Engineer: The target is 50S ribosomal protein L15 from an uncultured bacterium, possibly just one domain: MRSPKRGFTNIFKKQYDIVNLKDLERFADAESVTIQTLAEAGIVSGKKPVKLLANGEIASALSITVNACSEAAARKINDAGGKVEIV

The starting nanobody, numbered sequentially along its chain, is: QVQLVETGGGLVQPGGSLRLSCAASGFSFFDVDVGWARQVPGKGLEWVSYIDSYGHADYQDSVKGRFTISRDNAKSTVYLQMNSLKPEDTAVYYCATQKIDDETGEPYDSWGQGTQVTVSS

Predicted structure:
């Protein structure tokens, strides 16, 4: 019997709101960014879990709270002096 | 190189219990979402349960209260505890994962080979 080749999203109906580092440039002066902050800014829907990815650059120390984060994104945030908290 | 191996299937009487395990190798488990789907004879593939990388779980209505999904990220393993089993639960159970490519934002899915669960007198 062959393994199923179904799409994970199609079977489980699960999607993330994706946030890239380039989307965070507008918060360079903020002390912290939360999922609510992102939703109020219109970057995420507020209805799906949020995942941070590494596309883009970050030059300022930023504290950000998301539901998931790639290792590359976490490294870039940490290298700039910031912090990623997973909830 | 990415492999998912399901174990814990078998034959059990109605009302019994089984615990399925899905062990992953060949990739980082920490930012991966995991689900269980089943192929019921004569029907298509249907989802059973899902657990996010942050631990939030969900269940198909027909298994709520009977099945519990959990994950142990240190062991790269996901479990499905199946209680109060019914003949209707007879199926091949597949573990599946999704990882989102950091550069493209596109999902990459992996599926196991399946483990047979048979609930019969």
């Amino acid at each position: 019997m062959r393994s199923p080749k179904r799409g994970f999203t199609n079977i489980f109906k699960k999607q993330y709101d994706i946030v890239n580092l380039k989307d965070l440039e507008r918060f360079a002066d903020a002390e912290s960014v939360t999922i609510q902050t992102l939703a109020e800014a219109g970057i995420v829907s507020g209805k799906k879990p949020v995942k941070l990815l590494a596309n883009g650059e970050i030059a300022s120390a930023l504290s950000i709270t998301v539901n998931a984060c790639s290792e590359a994104a976490a490294r870039k945030i940490n290298d700039a002096g910031g912090k990623v908290e997973i909830v | 190189q990415v492999q998912l191996v399901e174990t814990g299937g078998g034959l059990v009487q109605p009302g019994g219990s089984l615990r399925l395990s899905c062990a992953a190798s060949g990739f980082s488990f920490f930012d991966v979402d995991v689900g269980w789907a089943r192929q019921v004879p004569g029907k298509g593939l249907e989802w059973v349960s899902y657990i996010d990388s942050y631990g939030h779980a969900d269940y198909q209505d027909s298994v709520k209260g009977r099945f519990t999904i959990s994950r142990d990220n240190a062991k790269s393993t996901v479990y499905l505890q199946m209680n109060s089993l019914k003949p209707e639960d007879t199926a091949v159970y597949y573990c599946a994962t999704q990882k989102i490519d950091d550069e493209t934002g596109e999902p990459y899915d992996s599926w196991g080979q399946g483990t047979q669960v048979t609930v019969s007198s």

Analyst: All structures and outcomes here are model predictions, with no experimental test behind them.

Engineer: Take D33Y with D52N. In CDR1, D33 contacts and hydrogen-bonds to target Y16; in CDR2, D52 forms a salt bridge with target K14. Would these be worth keeping?

Analyst: No, predicted binding declines sharply, and the model finds no reliable pose. Losing the salt bridge or adding bulk beside target Y16 could be responsible. The starting design remains the parent.

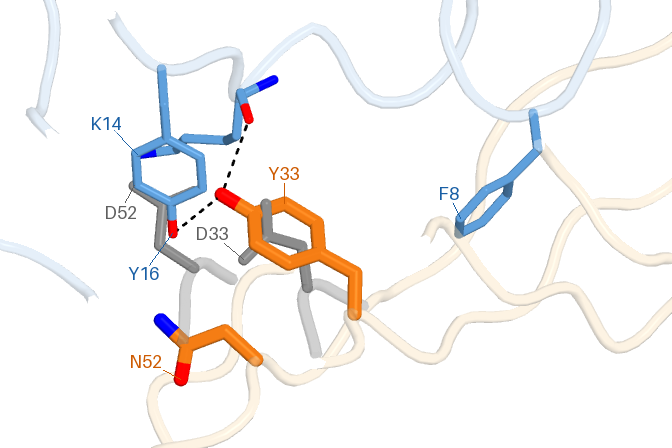
D33Y and D52N near target F8, K14 and Y16, with old side chains gray, new ones orange and target residues blue. The close-ups each come from a single predicted structure, whose polar contacts are dashed; the description keeps to bonds found in a majority of the models.

Engineer: D109 in CDR3 rests against target F8. How would D109Y change engagement?

Analyst: Predicted engagement is about unchanged. The pose shifts and the tyrosine meets target F12, but contacts elsewhere are both gained and lost, perhaps cancelling out. The parent stays.

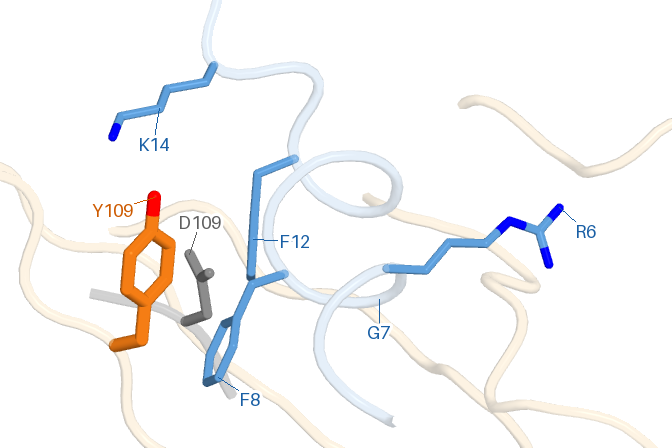
D109Y near target F8, F12 and K14.

Engineer: Consider V34T, A96V and D102N. V34 has no steady contact, A96 touches target F12, and CDR3's D102 hydrogen-bonds to target S70 and the A54 backbone. Does the binder become less sticky?

Analyst: Yes, it is predicted to be less sticky, with no dependable pose. Neutralizing D102 might weaken its hydrogen bonds, but the mutations aren't separated.

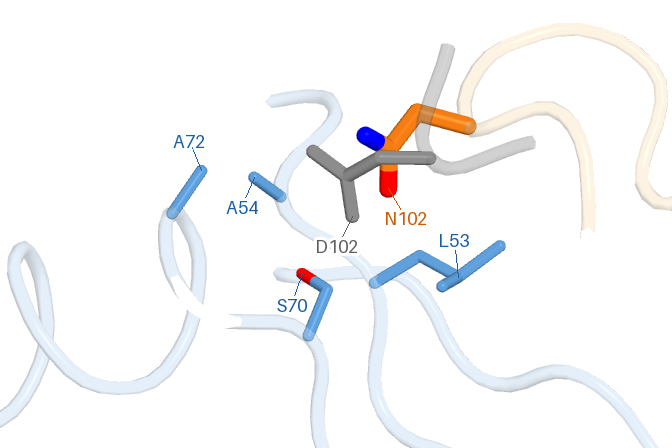
D102N near target L53, A54 and S70.

Engineer: In CDR1, D31's backbone hydrogen-bonds to target K51, and G35 grazes target F12. Do D31E and G35K give better affinity than the parent?

Analyst: No, predicted affinity is far poorer, and the placement is uncertain. A long, charged lysine may fit badly beside that aromatic ring, though D31E could contribute.

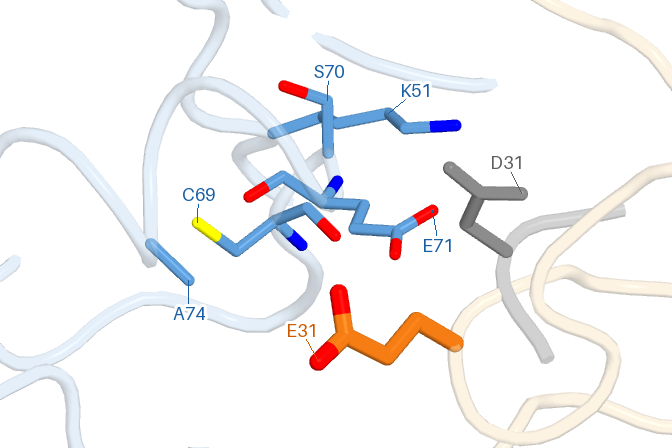
D31E near target K51, S70 and E71.

Engineer: What about Y54M, T97I and Q98F? CDR2's Y54 brushes target N67; in CDR3, T97 has no steady partner and Q98 lies against target F8. Are they worth adopting?

Analyst: No, modelled binding falls steeply. Without a trustworthy pose, the contacts can't explain why.

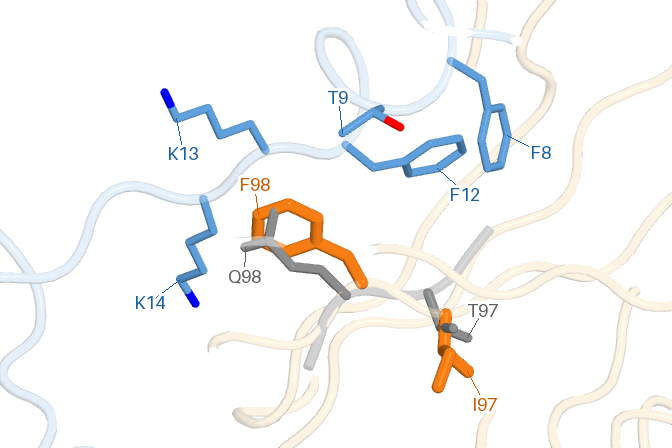
Q98F and T97I near target F8, F12 and K14.

Engineer: Y50 in CDR2 leans on target F12 and K14. What does Y50E do to engagement?

Analyst: It strengthens predicted engagement. Glutamate lies against target F12 and K13 and hydrogen-bonds to the K13 and K14 backbone, while framework W47 and W111 pick up target K13 and F8, respectively. A carboxylate plausibly suits this lysine-rich loop's backbone amides. This mutant becomes the parent.

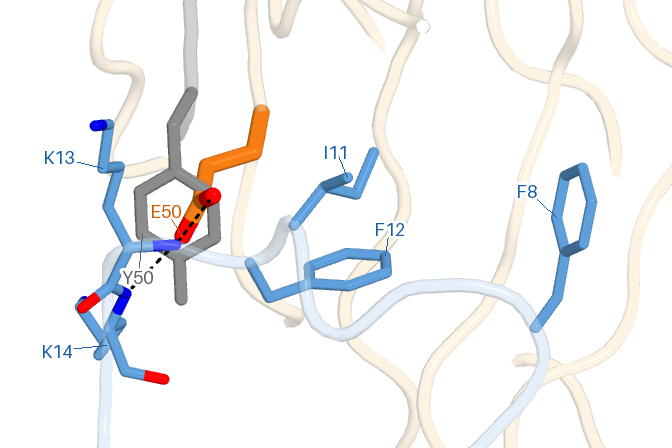
Y50E near target F12, K13 and K14.

Engineer: The binder's D33 now touches target F12 and Y16, hydrogen-bonding to the latter. Is D33T less sticky?

Analyst: Yes, much less, by prediction. Threonine keeps target F12 but loses Y16, suggesting that aspartate's charge and shape matter here.

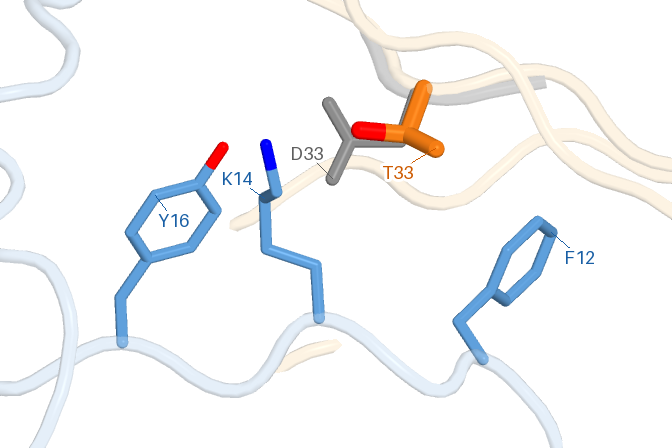
D33T near target F12, K14 and Y16.

Engineer: Take S53N, Y54M and D109Y. S53 in CDR2 has no steady contact, Y54 now sits on target A68 and I86 and hydrogen-bonds to the C69 backbone, and D109 skims target T9. Is affinity better than the parent's?

Analyst: Yes, predicted affinity is better. N53 takes over bonding to target C69's backbone, M54 keeps the nonpolar contacts with target A68 and I86, and Y109 reaches target T9 and F12. Dividing polar and nonpolar roles between neighbors may help, though no mutation earns individual credit. All three carry forward.

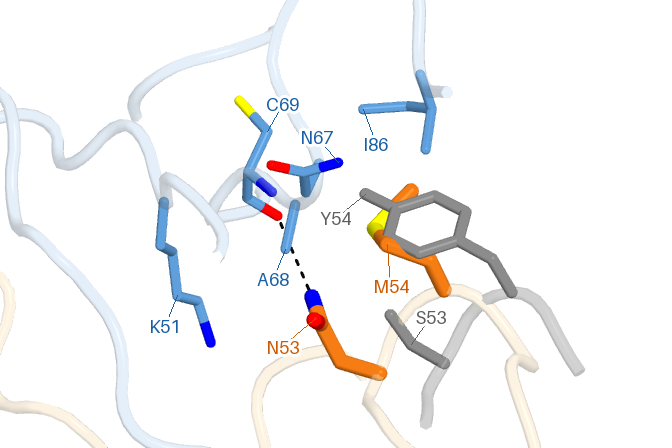
Y54M and S53N near target A68, C69 and I86.

Engineer: Would D33V, E50Y and Y109D be worth keeping? All three current residues touch target F12; E50 also holds the target's K13 and K14 backbone, and Y109 meets target T9.

Analyst: No, computed binding drops heavily, leaving no convincing pose. Valine cannot hydrogen-bond through its side chain, but this mutant alone can't assign blame.

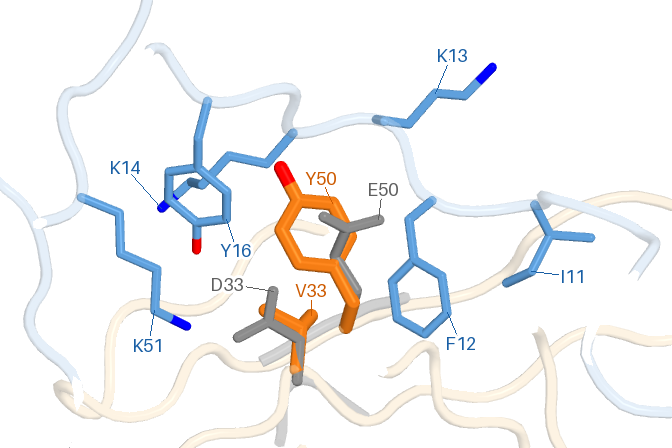
E50Y and D33V, overlaid on the parent's pose, near target F12, K14 and Y16.

Engineer: How do just E50Y and Y109D, replacing those same residues beside target F12, change engagement?

Analyst: Predicted engagement is about the same, so the parent stays. In a shifted pose, Y50 contacts target F8, F12 and K14 and hydrogen-bonds to Y16, while D109 bonds to target F8's backbone. The loop apparently accepts either arrangement, which implicates D33V in the previous loss.

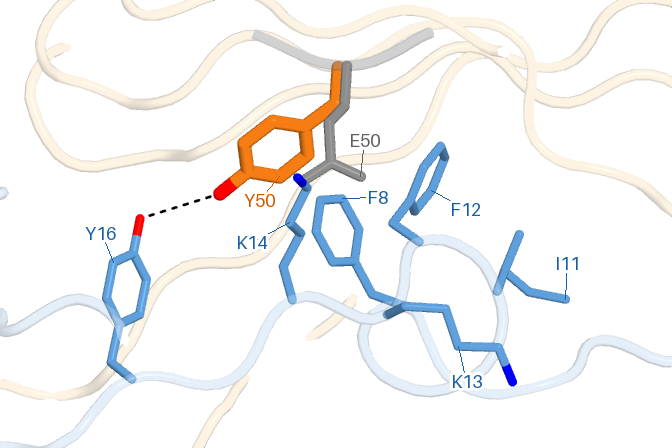
E50Y near target F8, F12, K14 and Y16.

Engineer: In CDR3, D101 and G105 only graze target L53. Do D101S and G105N make the binder less sticky?

Analyst: No, it is predicted to become stickier. S101 still hardly meets target L53, but N105 settles against target I18 and hydrogen-bonds to N20. The added amide is a plausible reason, although removing the charge at 101 may also help. Both enter the parent.

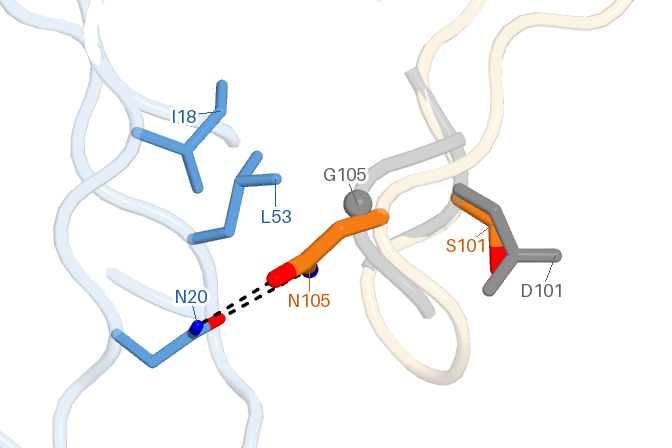
G105N and D101S near target I18, N20 and L53.

Engineer: Do V34F, E50Y and Q98R improve affinity? V34 brushes target F12, Q98 rests on it, and E50 grips the target's K13 and K14 backbone.

Analyst: No, predicted affinity is much poorer. F34 adds no real contact, and Y50 loses target F12 and the backbone bonds, though R98 bonds to target K14's backbone. Arginine may be unwelcome near lysines, or phenylalanine may disturb the nanobody's core.

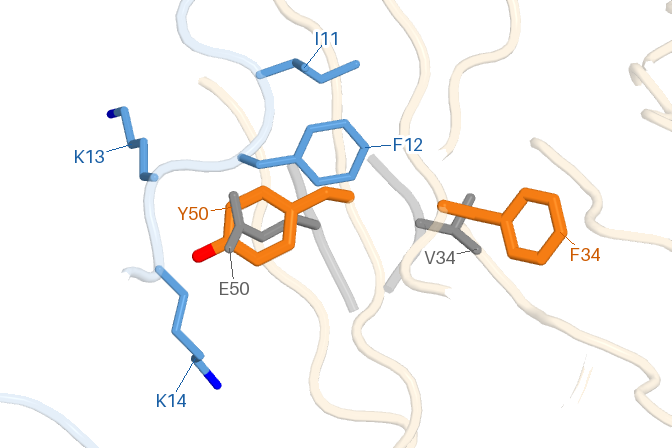
E50Y and V34F near target F12, K13 and K14.

Engineer: D31 now touches target S70 and bonds to the E71 backbone, close to E71's like charge. CDR3's E103 makes a backbone hydrogen bond with target N55. Are D31E and E103R worth adopting?

Analyst: No, predicted binding declines greatly. E31 loses aspartate's contacts but stays near the negative charge, and R103 scarcely reaches target N55. Either lost hydrogen bond could matter.

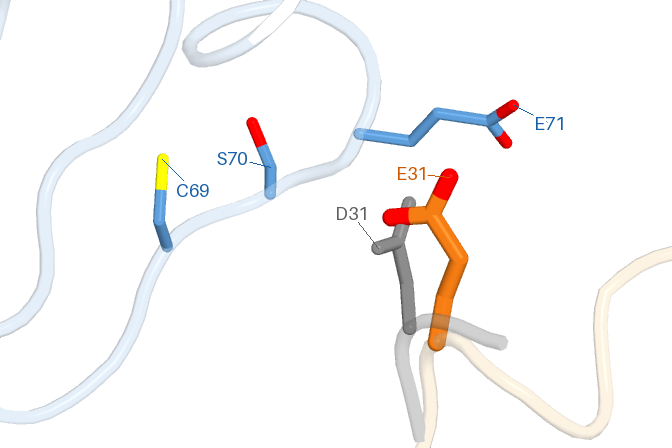
D31E near target C69, S70 and E71.

Engineer: How would G35F, D102E and Y109F affect engagement? G35 skims target F12, D102 bonds to target A54 and S70, and Y109 touches target F12 and hydrogen-bonds to N10.

Analyst: They weaken modelled engagement. E102 keeps its bonds and adds target L53 and N55, but F109 loses the bond to target N10. F35 meets target F12 while D33 and E50 lose it, so the new ring may displace useful contacts.

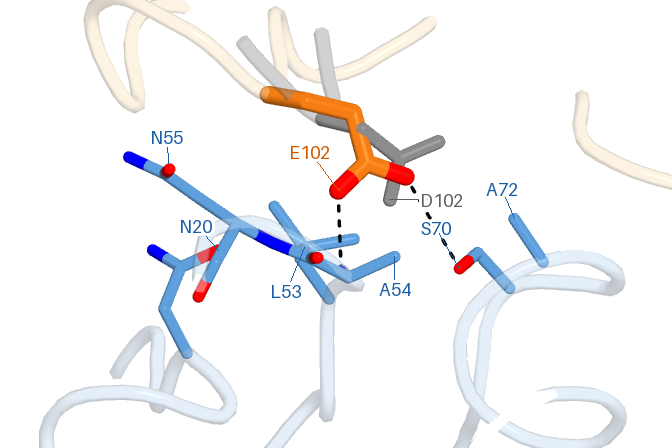
D102E near target L53, A54, N55 and S70.

Engineer: With D31L, D33R and N53R, is the binder less sticky? D31 bonds to target E71's backbone, D33 touches target F12, and N53 bonds to target C69's backbone.

Analyst: Yes, far less in the prediction, with no credible pose. Replacing small polar residues with larger ones, and adding positive charge against a basic target, could both hurt.

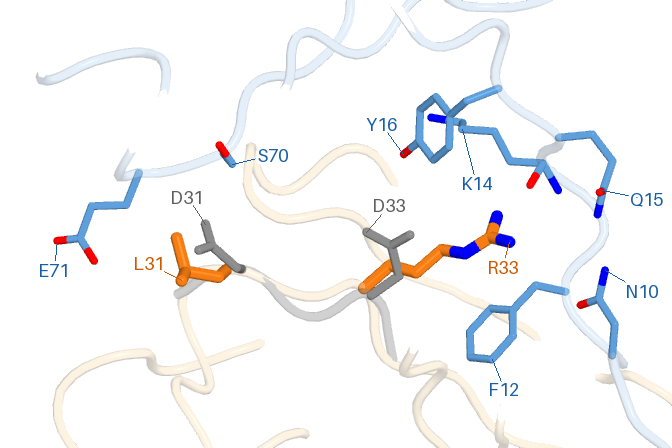
D33R and D31L, overlaid on the parent's pose, near target F12, K14, Y16 and E71.

Engineer: Does D33E alone, replacing the aspartate against target F12, give better affinity?

Analyst: No, predicted affinity is poorer. Yet glutamate keeps target F12, hydrogen-bonds to Y16 and forms a salt bridge with K51. These contacts don't explain the loss; the longer, more flexible side chain may carry a cost.

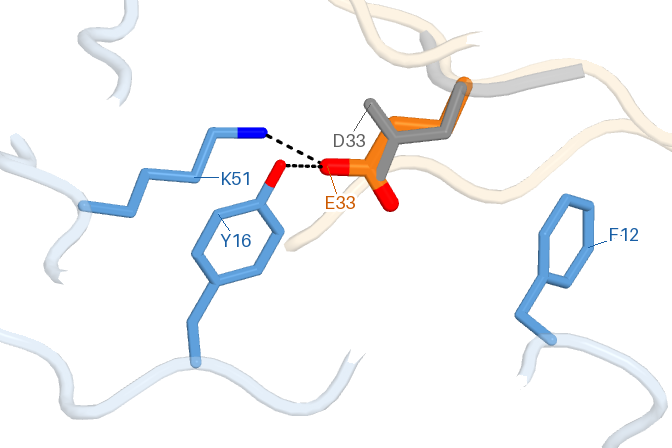
D33E near target F12, Y16 and K51.

Engineer: In CDR3, I100 lies against target I18 and L53, and S101 grazes L53. Would I100P and S101K be worth keeping?

Analyst: No, computed binding falls sharply. P100 retains only target I18, K101 gains nothing, and D102 loses target A54. Proline may reshape the loop, though the added positive charge could also contribute.

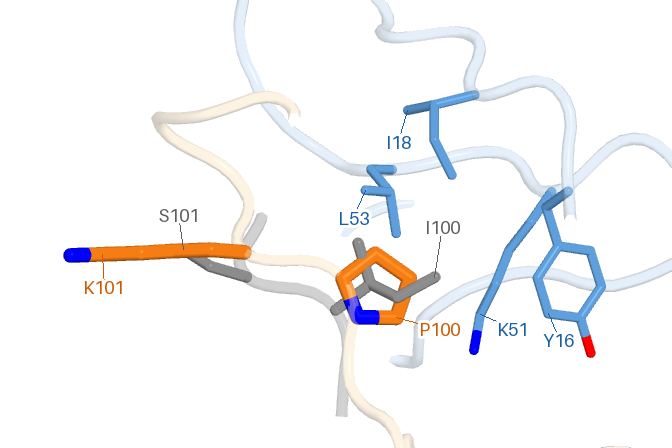
I100P and S101K near target I18, K51 and L53.

Engineer: How do D31A and Y108N change engagement? D31 contacts target S70 and E71, while CDR3's Y108 has no steady partner.

Analyst: Predicted engagement weakens greatly. A31 bonds through its backbone to target K51 instead, and N108 still has no lasting contact. N53 and M54 lose target C69 and A68, respectively. Aspartate's hydrogen bond may outweigh the nearby repulsion, or Y108 may support the loop.

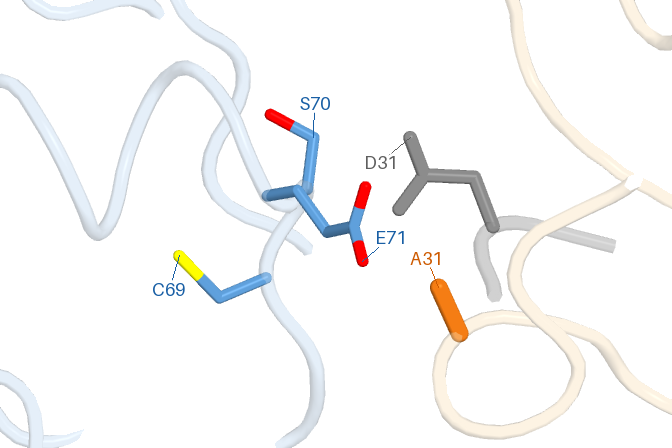
D31A near target C69, S70 and E71.

Engineer: Which design comes out best, and what does this target want?

Analyst: The best carries Y50E, S53N, Y54M, D101S, G105N and D109Y. It has a confidently modelled interface and far better predicted binding than the start: QVQLVETGGGLVQPGGSLRLSCAASGFSFFDVDVGWARQVPGKGLEWVSEIDNMGHADYQDSVKGRFTISRDNAKSTVYLQMNSLKPEDTAVYYCATQKISDETNEPYYSWGQGTQVTVSS

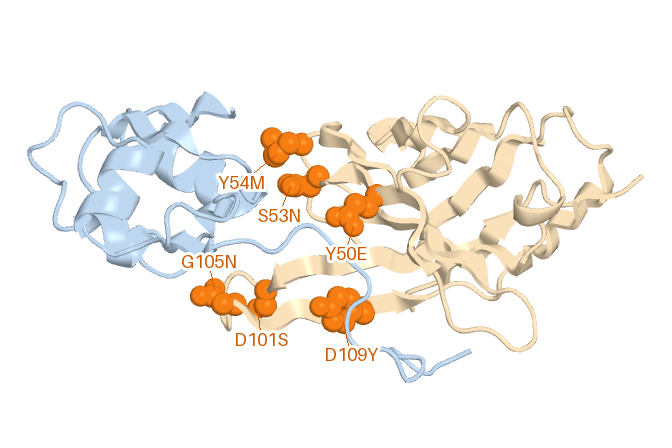
The final complex, with the target pale blue, the binder pale orange and changed side chains as orange spheres.

Analyst: The predictions favor covering the target's F8, I11 and F12 with nonpolar side chains, including framework L45, W47 and W111, while acidic E50 and D52 engage its K13 and K14 region. Aspartate is preferred at binder position 33, where threonine, valine and even glutamate fare worse. Tyrosine at 50 with aspartate at 109 is a comparable alternative in the one background where that pair alone was swapped.

Elsewhere, they favor nonpolar M54 against target A68 and I86, and I100 against target I18 and L53. Short polar side chains supply hydrogen bonds: D31 to target E71's backbone, N53 to C69's backbone, D102 to S70 and A54's backbone, and N105 to N20.

They discourage added lysine or arginine, bulk at binder positions 34 and 35, and proline at 100, though those warnings come from combined mutations. Extra contacts alone do not guarantee better predicted binding.